User: The target is ribosome-binding factor A from Enterobacterales: MVDYLYRQLKIANELKRQISNILQQNISDPRINKFITVTDLLILKDLSFAKIFIMLPYKEEISNNLKETIHYLNNTTGYIRYILKKRILLHNIPKLIFYPDFSLERGRYISNIIKNILKKNM
The starting binder is a nanobody: EVKLVESGGGLVQPGGSLRLSCAASGFTFSSYFMGWYRQTPGKQRDLVADIMIGDFEIYGDSVKGRFTISRDNTKNTVYLQMNSLKPEDTAVYYCAAFDGRSTIFDYWGQGTQVTVSS

Computed backbone of the complex, before any changes:
């Protein structure tokens, strides 16, 4: 049991590193923000799926449809898995599903509240 | 103790509809990703639908436009409305819960059989 957890965590960390690299170096579509950030990766116990969380820069999240970015990435998973097969020594690469990470949006909201409080006190 | 209990499976004719329900207990339901997966004998589980805490929905390609996932946080229940069913939809359907903060944690129900045949 413990050995499976360590192996799965090592696989998850390596996948996160490689997918981050692929998104930075291998995605050149002009409709997609080049500064996609992988914030987390979750892997199922049987290694059948990897769930990848991404976010966009604040300015791009306002100007770009986050849903469009997620849709595009989820339609390119075959290509990403093809590259991963060449880089990672796994018998089977998990299926990939991309999800939004809204943590940066929450931080901007809190920052705007603080700025408004400071303006009133001036 | 996490429990996921699926219901609503059964035998249905092609073109028919079914509604699956998954009652959840033992965790803070509103903070988990909920989903439906399906598996046929000899194959890996396949994504049917996921729903995030913000009602962001993701569907498998083969079910887009026919299936709808929804959740009711007051009843701790996730639903799968399946319309225009095809024989290819025959599978065991599993409810799943994923803690978005844990790298490896996933919870699964026992599954409910859906059979689509004449």
């Amino acid at each position: 049991m413990v050995d499976y957890l360590y192996r799965q965590l090592k696989i998850a960390n390596e996948l996160k590193r490689q997918i981050s690299n692929i998104l930075q170096q291998n995605i050149s579509d002009p409709r997609i923000n080049k500064f996609i950030t992988v914030t987390d990766l979750l892997i199922l116990k049987d290694l059948s799926f990897a769930k990848i969380f991404i976010m966009l820069p604040y300015k791009e999240e306002i100007s770009n449809n986050l849903k469009e970015t997620i849709h595009y990435l989820n339609n390119t998973t075959g290509y990403i898995r093809y590259i991963l097969k060449k880089r990672i020594l796994l018998h089977n690469i998990p299926k990939l599903i991309f999800y939004p990470d809204f943590s940066l949006e929450r931080g901007r909201y809190i920052s705007n509240i603080i700025k408004n409080i400071l303006k009133k006190n001036m | 103790e996490v429990k996921l209990v699926e219901s609503g499976g059964g035998l249905v004719q092609p073109g028919g509809s079914l509604r699956l329900s998954c009652a959840a207990s033992g965790f803070t339901f509103s903070s988990y990703f909920m989903g439906w997966y399906r598996q046929t004998p000899g194959k890996q589980r396949d994504l049917v639908a996921d729903i995030m805490i913000g009602d962001f929905e993701i569907y498998g390609d083969s079910v887009k436009g026919r299936f709808t996932i929804s959740r009711d946080n007051t009843k701790n229940t996730v639903y799968l409305q399946m319309n225009s069913l095809k024989p290819e939809d025959t599978a065991v359907y599993y409810c799943a819960a994923f803690d978005g903060r844990s790298t490896i944690f996933d919870y699964w129900g026992q599954g409910t059989q859906v059979t689509v045949s004449s």
Where does it sit?

Advisor: It covers target strands bearing Leu42, Phe49, Lys51, Phe53, Ile97 and Tyr99, while its CDR3 loop reaches the target's Leu44–Lys45 loop and N-terminal helix. Numbering is sequential along each chain, not by an antibody scheme. All structures and outcomes here are computed, not measured.

User: What does G100L do in the first round?

Advisor: Gly100 in CDR3 only grazes target Asp40 and Leu42. The mutant ranks higher and becomes the reference, the design that subsequent mutations build on. Leucine rests against target Phe53, probably covering hydrophobic surface that glycine leaves bare, and binder Phe33 gains contact with target Lys51 and Tyr99.

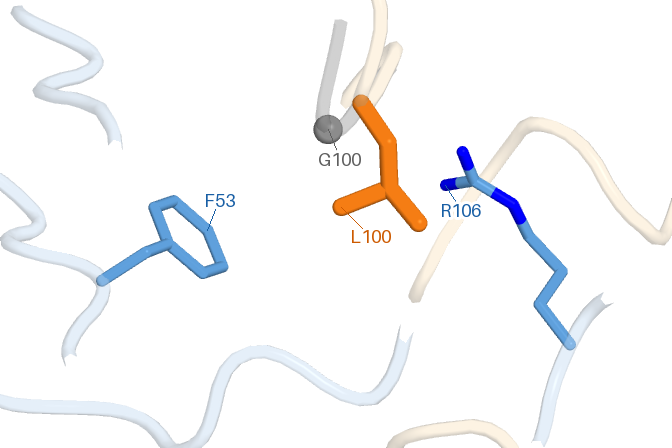
G100L, with the old residue gray, the new one orange, and target Phe53 and Arg106 blue. Only one of the repeated predictions is pictured each time, with dashes for its possible hydrogen bonds; the text counts only contacts that most of the models share.

User: What about L100W?

Advisor: This replaces the leucine lying on target Phe53. It ranks lower, so leucine stays. Tryptophan reaches target Phe102, Ser103 and Arg106 instead, suggesting that it is too bulky for the spot beside Phe53.

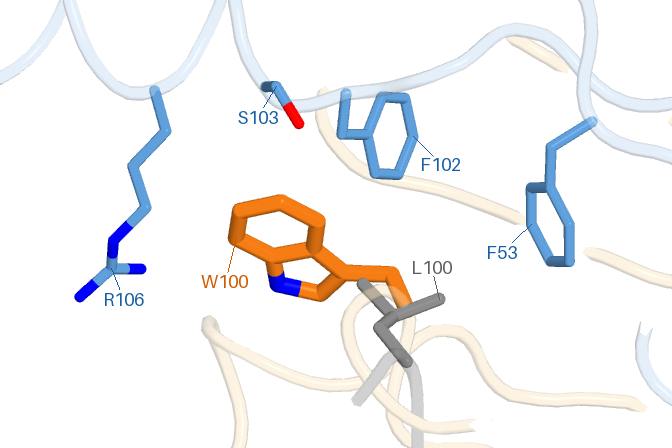
L100W with target Phe53, Phe102, Ser103 and Arg106.

User: And F98V?

Advisor: Phe98 in CDR3 lies against target Leu44 and Lys51. The calculation disfavors valine. It only brushes target Leu42 and Lys51, apparently too short to fill the ring's space.

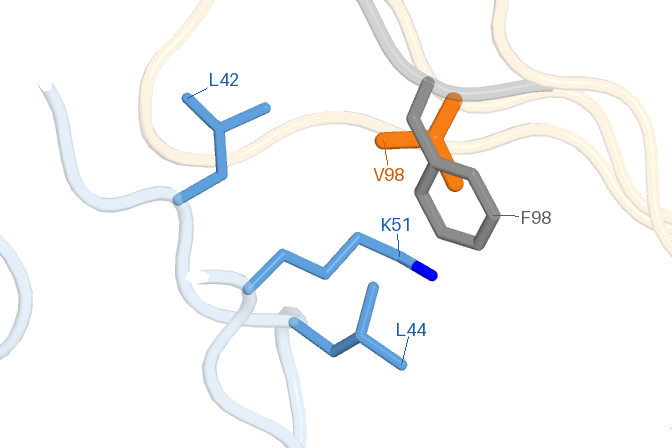
F98V with target Leu42, Leu44 and Lys51.

User: How does D50I fare?

Advisor: Asp50 in CDR2 forms a salt bridge with target Lys51 and a hydrogen bond with target Tyr99. The mutant ranks far lower. No reliable pose emerges, but isoleucine can make neither polar interaction, a likely cause.

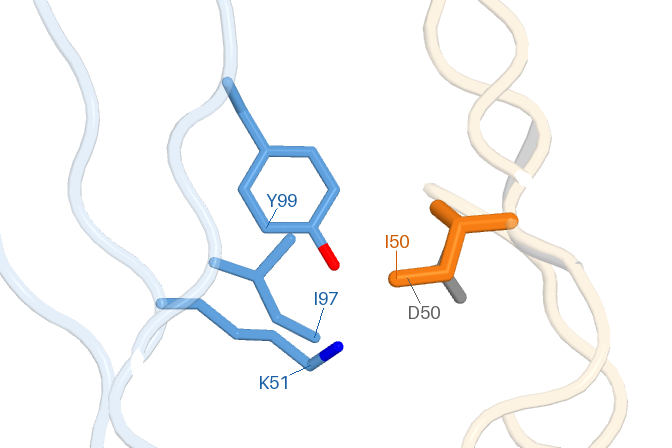
D50I overlaid on the reference pose, with target Lys51, Ile97 and Tyr99.

User: What happens with F33H?

Advisor: Phe33 in CDR1 touches target Lys51, Phe53 and Tyr99. Histidine is predicted to destabilize the complex. It holds no consistent contact, perhaps because its smaller, more polar ring suits this largely aromatic patch poorly.

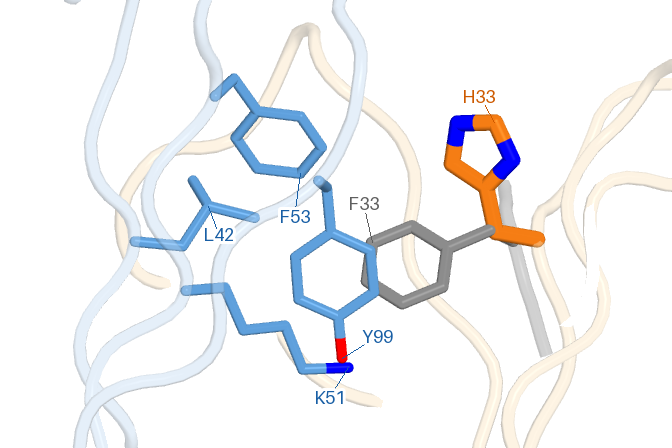
F33H with target Leu42, Lys51, Phe53 and Tyr99.

User: And I104F?

Advisor: Ile104 in CDR3 now just skims target Leu5 and Lys45. Phenylalanine is favored by the calculation and joins Leu100 in the reference. It has no persistent target contact, so local packing does not explain the gain. Elsewhere, binder Arg45 gains a backbone hydrogen bond to target Lys95.

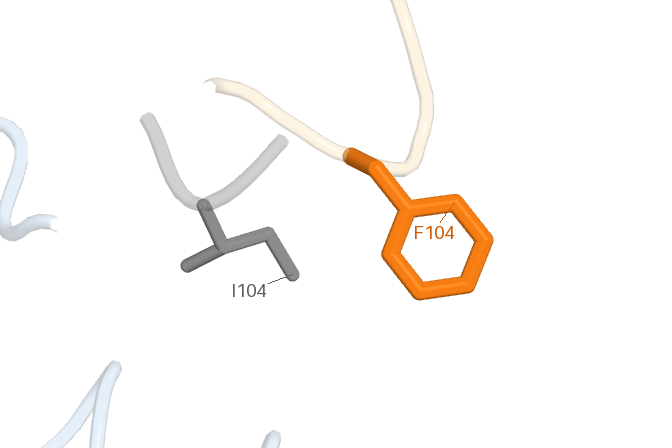
I104F, with no target residue near enough to draw.

User: What does F56N do?

Advisor: Phe56 in CDR2 nestles among target Lys67, Ile70, Pro100 and Phe102. Asparagine ranks far lower. Of those partners it keeps only Pro100, suggesting that a small polar amide cannot span this mostly nonpolar patch.

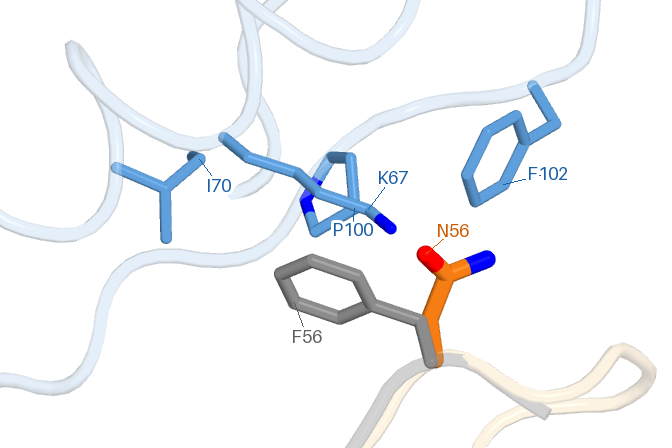
F56N with target Lys67, Ile70, Pro100 and Phe102.

User: What about F98E?

Advisor: The ring against target Leu44 and Lys51 gives way to an acid, and the calculation strongly disfavors it. Glutamate forms a salt bridge with Lys51 but loses Leu44. The charge pair apparently cannot make up for the lost hydrophobic packing.

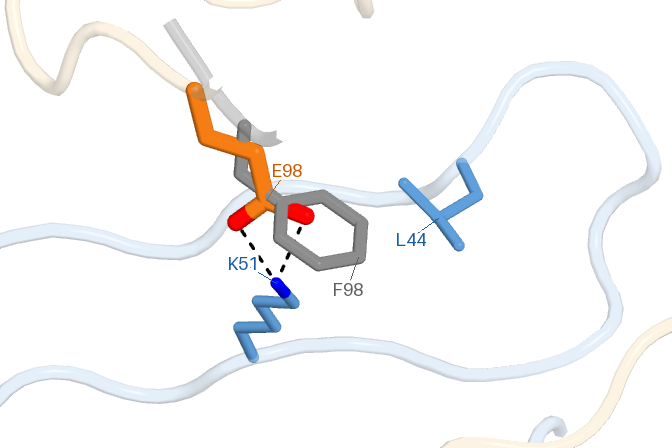
F98E with target Leu44 and Lys51.

User: And D106I?

Advisor: Asp106 in CDR3 touches target Leu44 and Lys45 and hydrogen-bonds with the latter, including to its backbone. Isoleucine is predicted to destabilize the complex greatly. It keeps only Leu44, and the binder shifts, so those hydrogen bonds probably help hold CDR3 in place.

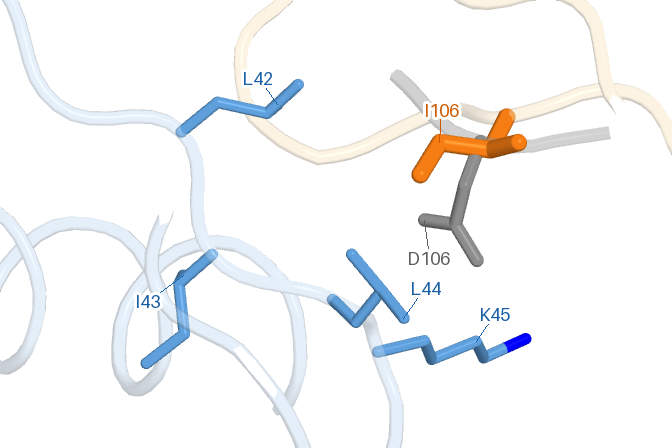
D106I with target Leu42, Ile43, Leu44 and Lys45.

User: How do M52I, I58S and F105W fare together?

Advisor: In CDR2, Met52 touches target Phe53, Tyr99 and Pro100, and Ile58 touches target Ile97 and Tyr99. Phe105 in CDR3 covers target Leu42, Ile43 and Leu44. The combination ranks far lower. The pose moves, binder Ile52 misses target Phe53, Ser58 hardly reaches its former partners, and Trp105 finds no stable contact. Lost packing is plausible, but no single mutation can be blamed.

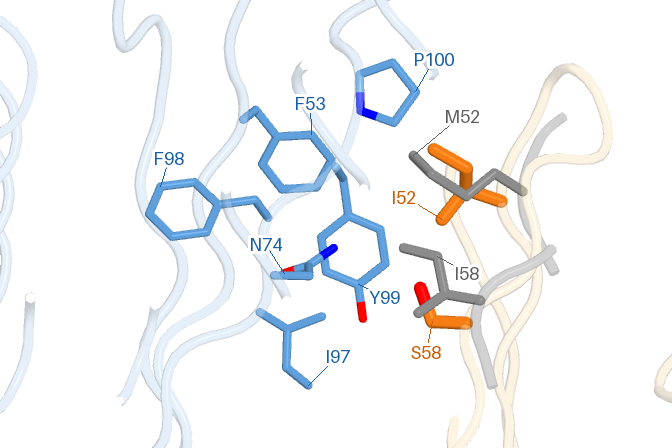
M52I and I58S with target Phe53, Ile97, Tyr99 and Pro100.

User: What happens with F98W?

Advisor: This enlarges the ring on target Leu44 and Lys51, and is strongly disfavored by the calculation. Tryptophan keeps both partners, but binder Phe33 loses target Tyr99 and binder Phe105 loses target Leu42. The extra bulk may disturb its neighbors.

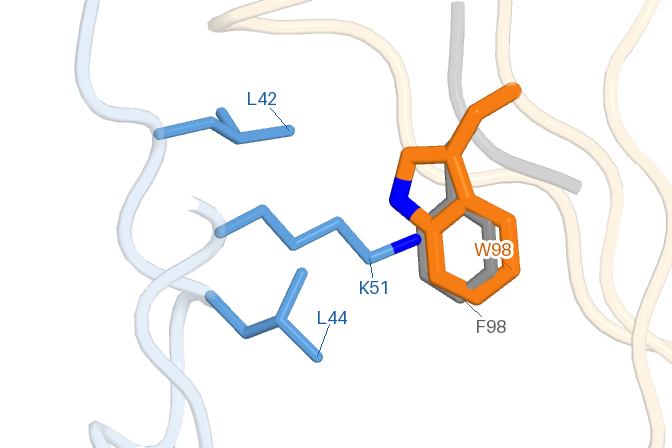
F98W with target Leu42, Leu44 and Lys51.

User: And L100F, F105L and D106S in one round?

Advisor: These CDR3 positions contact target Phe53, Leu42 through Leu44, and the Leu44–Lys45 loop, respectively. The variant ranks far lower. In a shifted pose, binder Phe100 touches target Phe53 and Ser103, while binder Leu105 and Ser106 make no lasting contact. Losing the loop hydrogen bonds may contribute, though the effects cannot be separated.

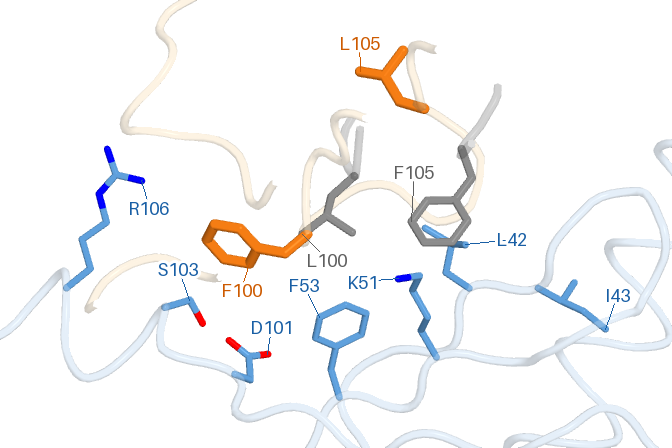
L100F and F105L with target Leu42, Ile43, Phe53 and Ser103.

User: What does F98A do?

Advisor: It removes the ring that meets target Leu44 and Lys51. A large destabilization is predicted. Alanine has no steady partner and the binder moves, suggesting that the ring helps seat the whole interface.

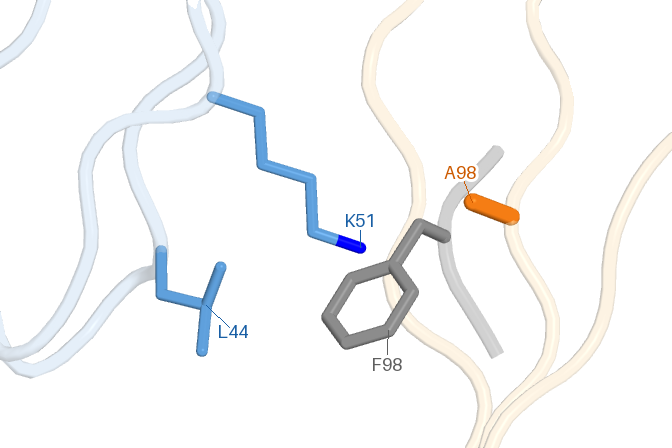
F98A with target Leu44 and Lys51.

User: What about L100G?

Advisor: The leucine on target Phe53 reverts to glycine, and the design ranks far lower. Glycine merely grazes target Asp40, Leu42 and Phe53, and binder Phe33 loses target Tyr99. This mirrors the first round and supports a packing role for leucine.

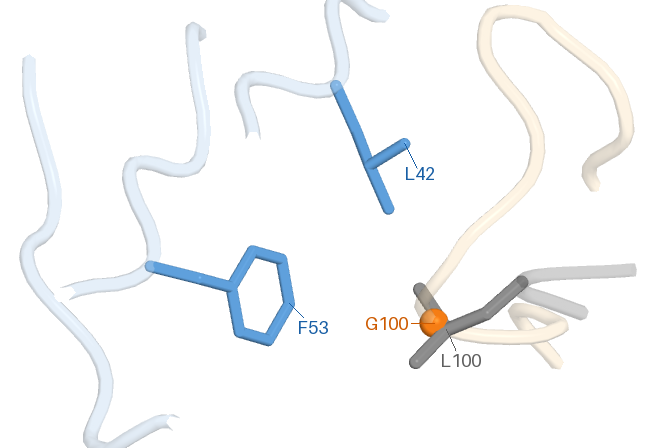
L100G with target Leu42 and Phe53.

User: How do F33M, T103F and F104V fare together?

Advisor: Binder Phe33 touches target Lys51, Phe53 and Tyr99, while Thr103 and Phe104 in CDR3 have no regular partners. The trio ranks higher and is carried into the reference. Met33 keeps Lys51 and Tyr99, Phe103 covers target Asp40, Leu42 and Phe53, and Val104 touches target Leu9 and makes a backbone hydrogen bond to target Gln8. Binder Phe105 loses target Leu42 and Leu44. The new contacts plausibly outweigh the losses, but the credit belongs to the set.

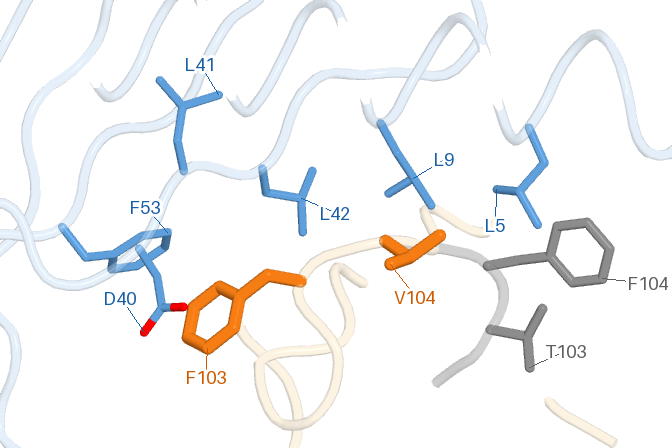
F104V and T103F with target Leu9, Asp40, Leu42 and Phe53.

User: And S30Y, D50E and V104Y?

Advisor: Ser30 in CDR1 skims target Arg106, binder Asp50 bonds with target Lys51 and Tyr99, and binder Val104 meets target Gln8 and Leu9. The calculation disfavors this set. Tyr30 reaches target Tyr109, Glu50 preserves the aspartate's interactions, and Tyr104 touches target Leu5 and Leu9 without the Gln8 bond. However, binder Leu47, Met52 and Ile58 lose target Phe49, Pro100 and Ile97, respectively. Together, the larger side chains may trade central packing for peripheral contacts.

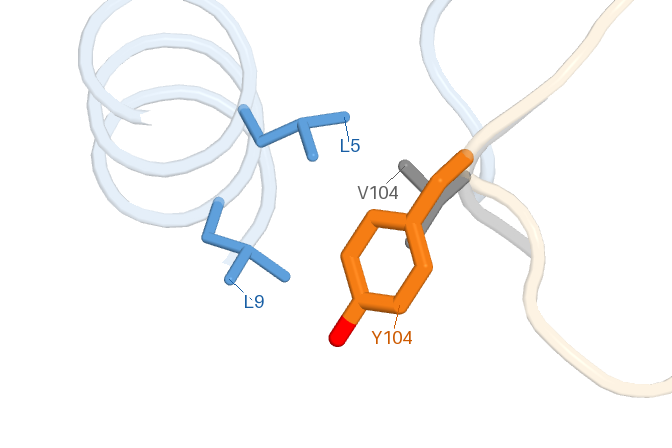
V104Y with target Leu5 and Leu9.

User: What happens with F103R?

Advisor: Binder Phe103 lies over target Asp40, Leu42 and Phe53. Arginine ranks lower. It forms a salt bridge with Asp40 but gives up the other two and approaches the positive charge of target Lys16. Lost packing and repulsion probably outweigh the bridge.

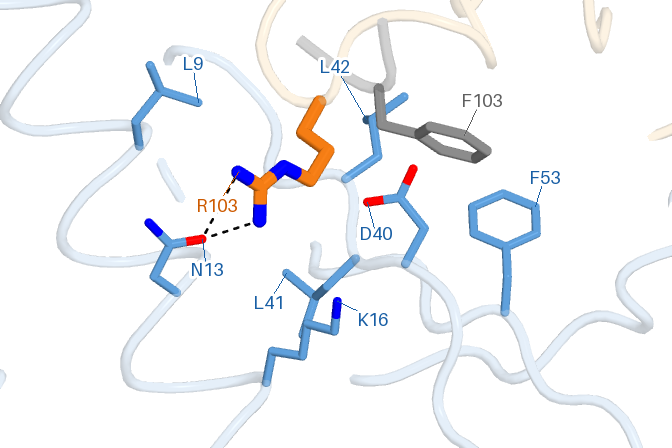
F103R with target Lys16, Asp40, Leu42 and Phe53.

User: Which design is best overall?

Advisor: The one carrying F33M, G100L, T103F and I104V relative to the start. It ranks far higher than the starting nanobody, and its interface is predicted with confidence.

Its sequence is: EVKLVESGGGLVQPGGSLRLSCAASGFTFSSYMMGWYRQTPGKQRDLVADIMIGDFEIYGDSVKGRFTISRDNTKNTVYLQMNSLKPEDTAVYYCAAFDLRSFVFDYWGQGTQVTVSS

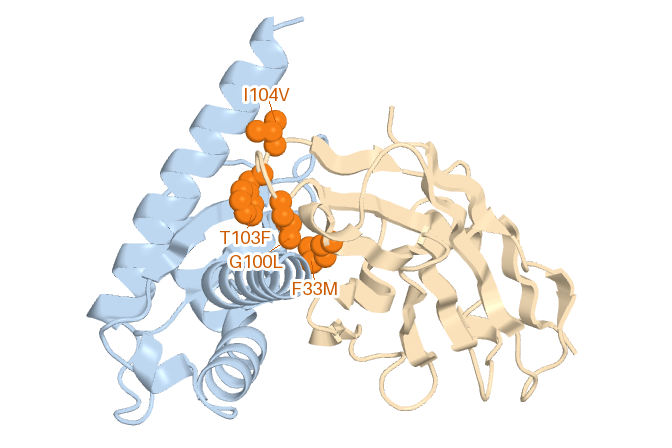
The final complex, with the target pale blue, the binder pale orange, and side chains that differ from the start as orange spheres.

User: What does this target want from a binder?

Advisor: The predictions favor well-fitted hydrophobic cover across the target's strands. On the binder, that means Phe98 against target Leu44 and Lys51, Leu100 on target Phe53, and Phe103 over target Leu42 and Phe53, with Phe56 in the patch around target Ile70 and Pro100. Binder Met33, Met52, Ile58 and Val104 add nonpolar contacts, though their individual worth is not isolated.

They also favor two polar anchors: binder Asp50 for target Lys51 and Tyr99, and binder Asp106 for target Lys45. Framework residues Tyr37, Asp46, Leu47 and Trp108 touch the target too, but are untested.

The calculations argue against making those anchors hydrophobic, shrinking or enlarging binder residues 98 and 100, placing polar side chains at 33 or 56, and trading a well-packed ring at 98 or 103 for a salt bridge.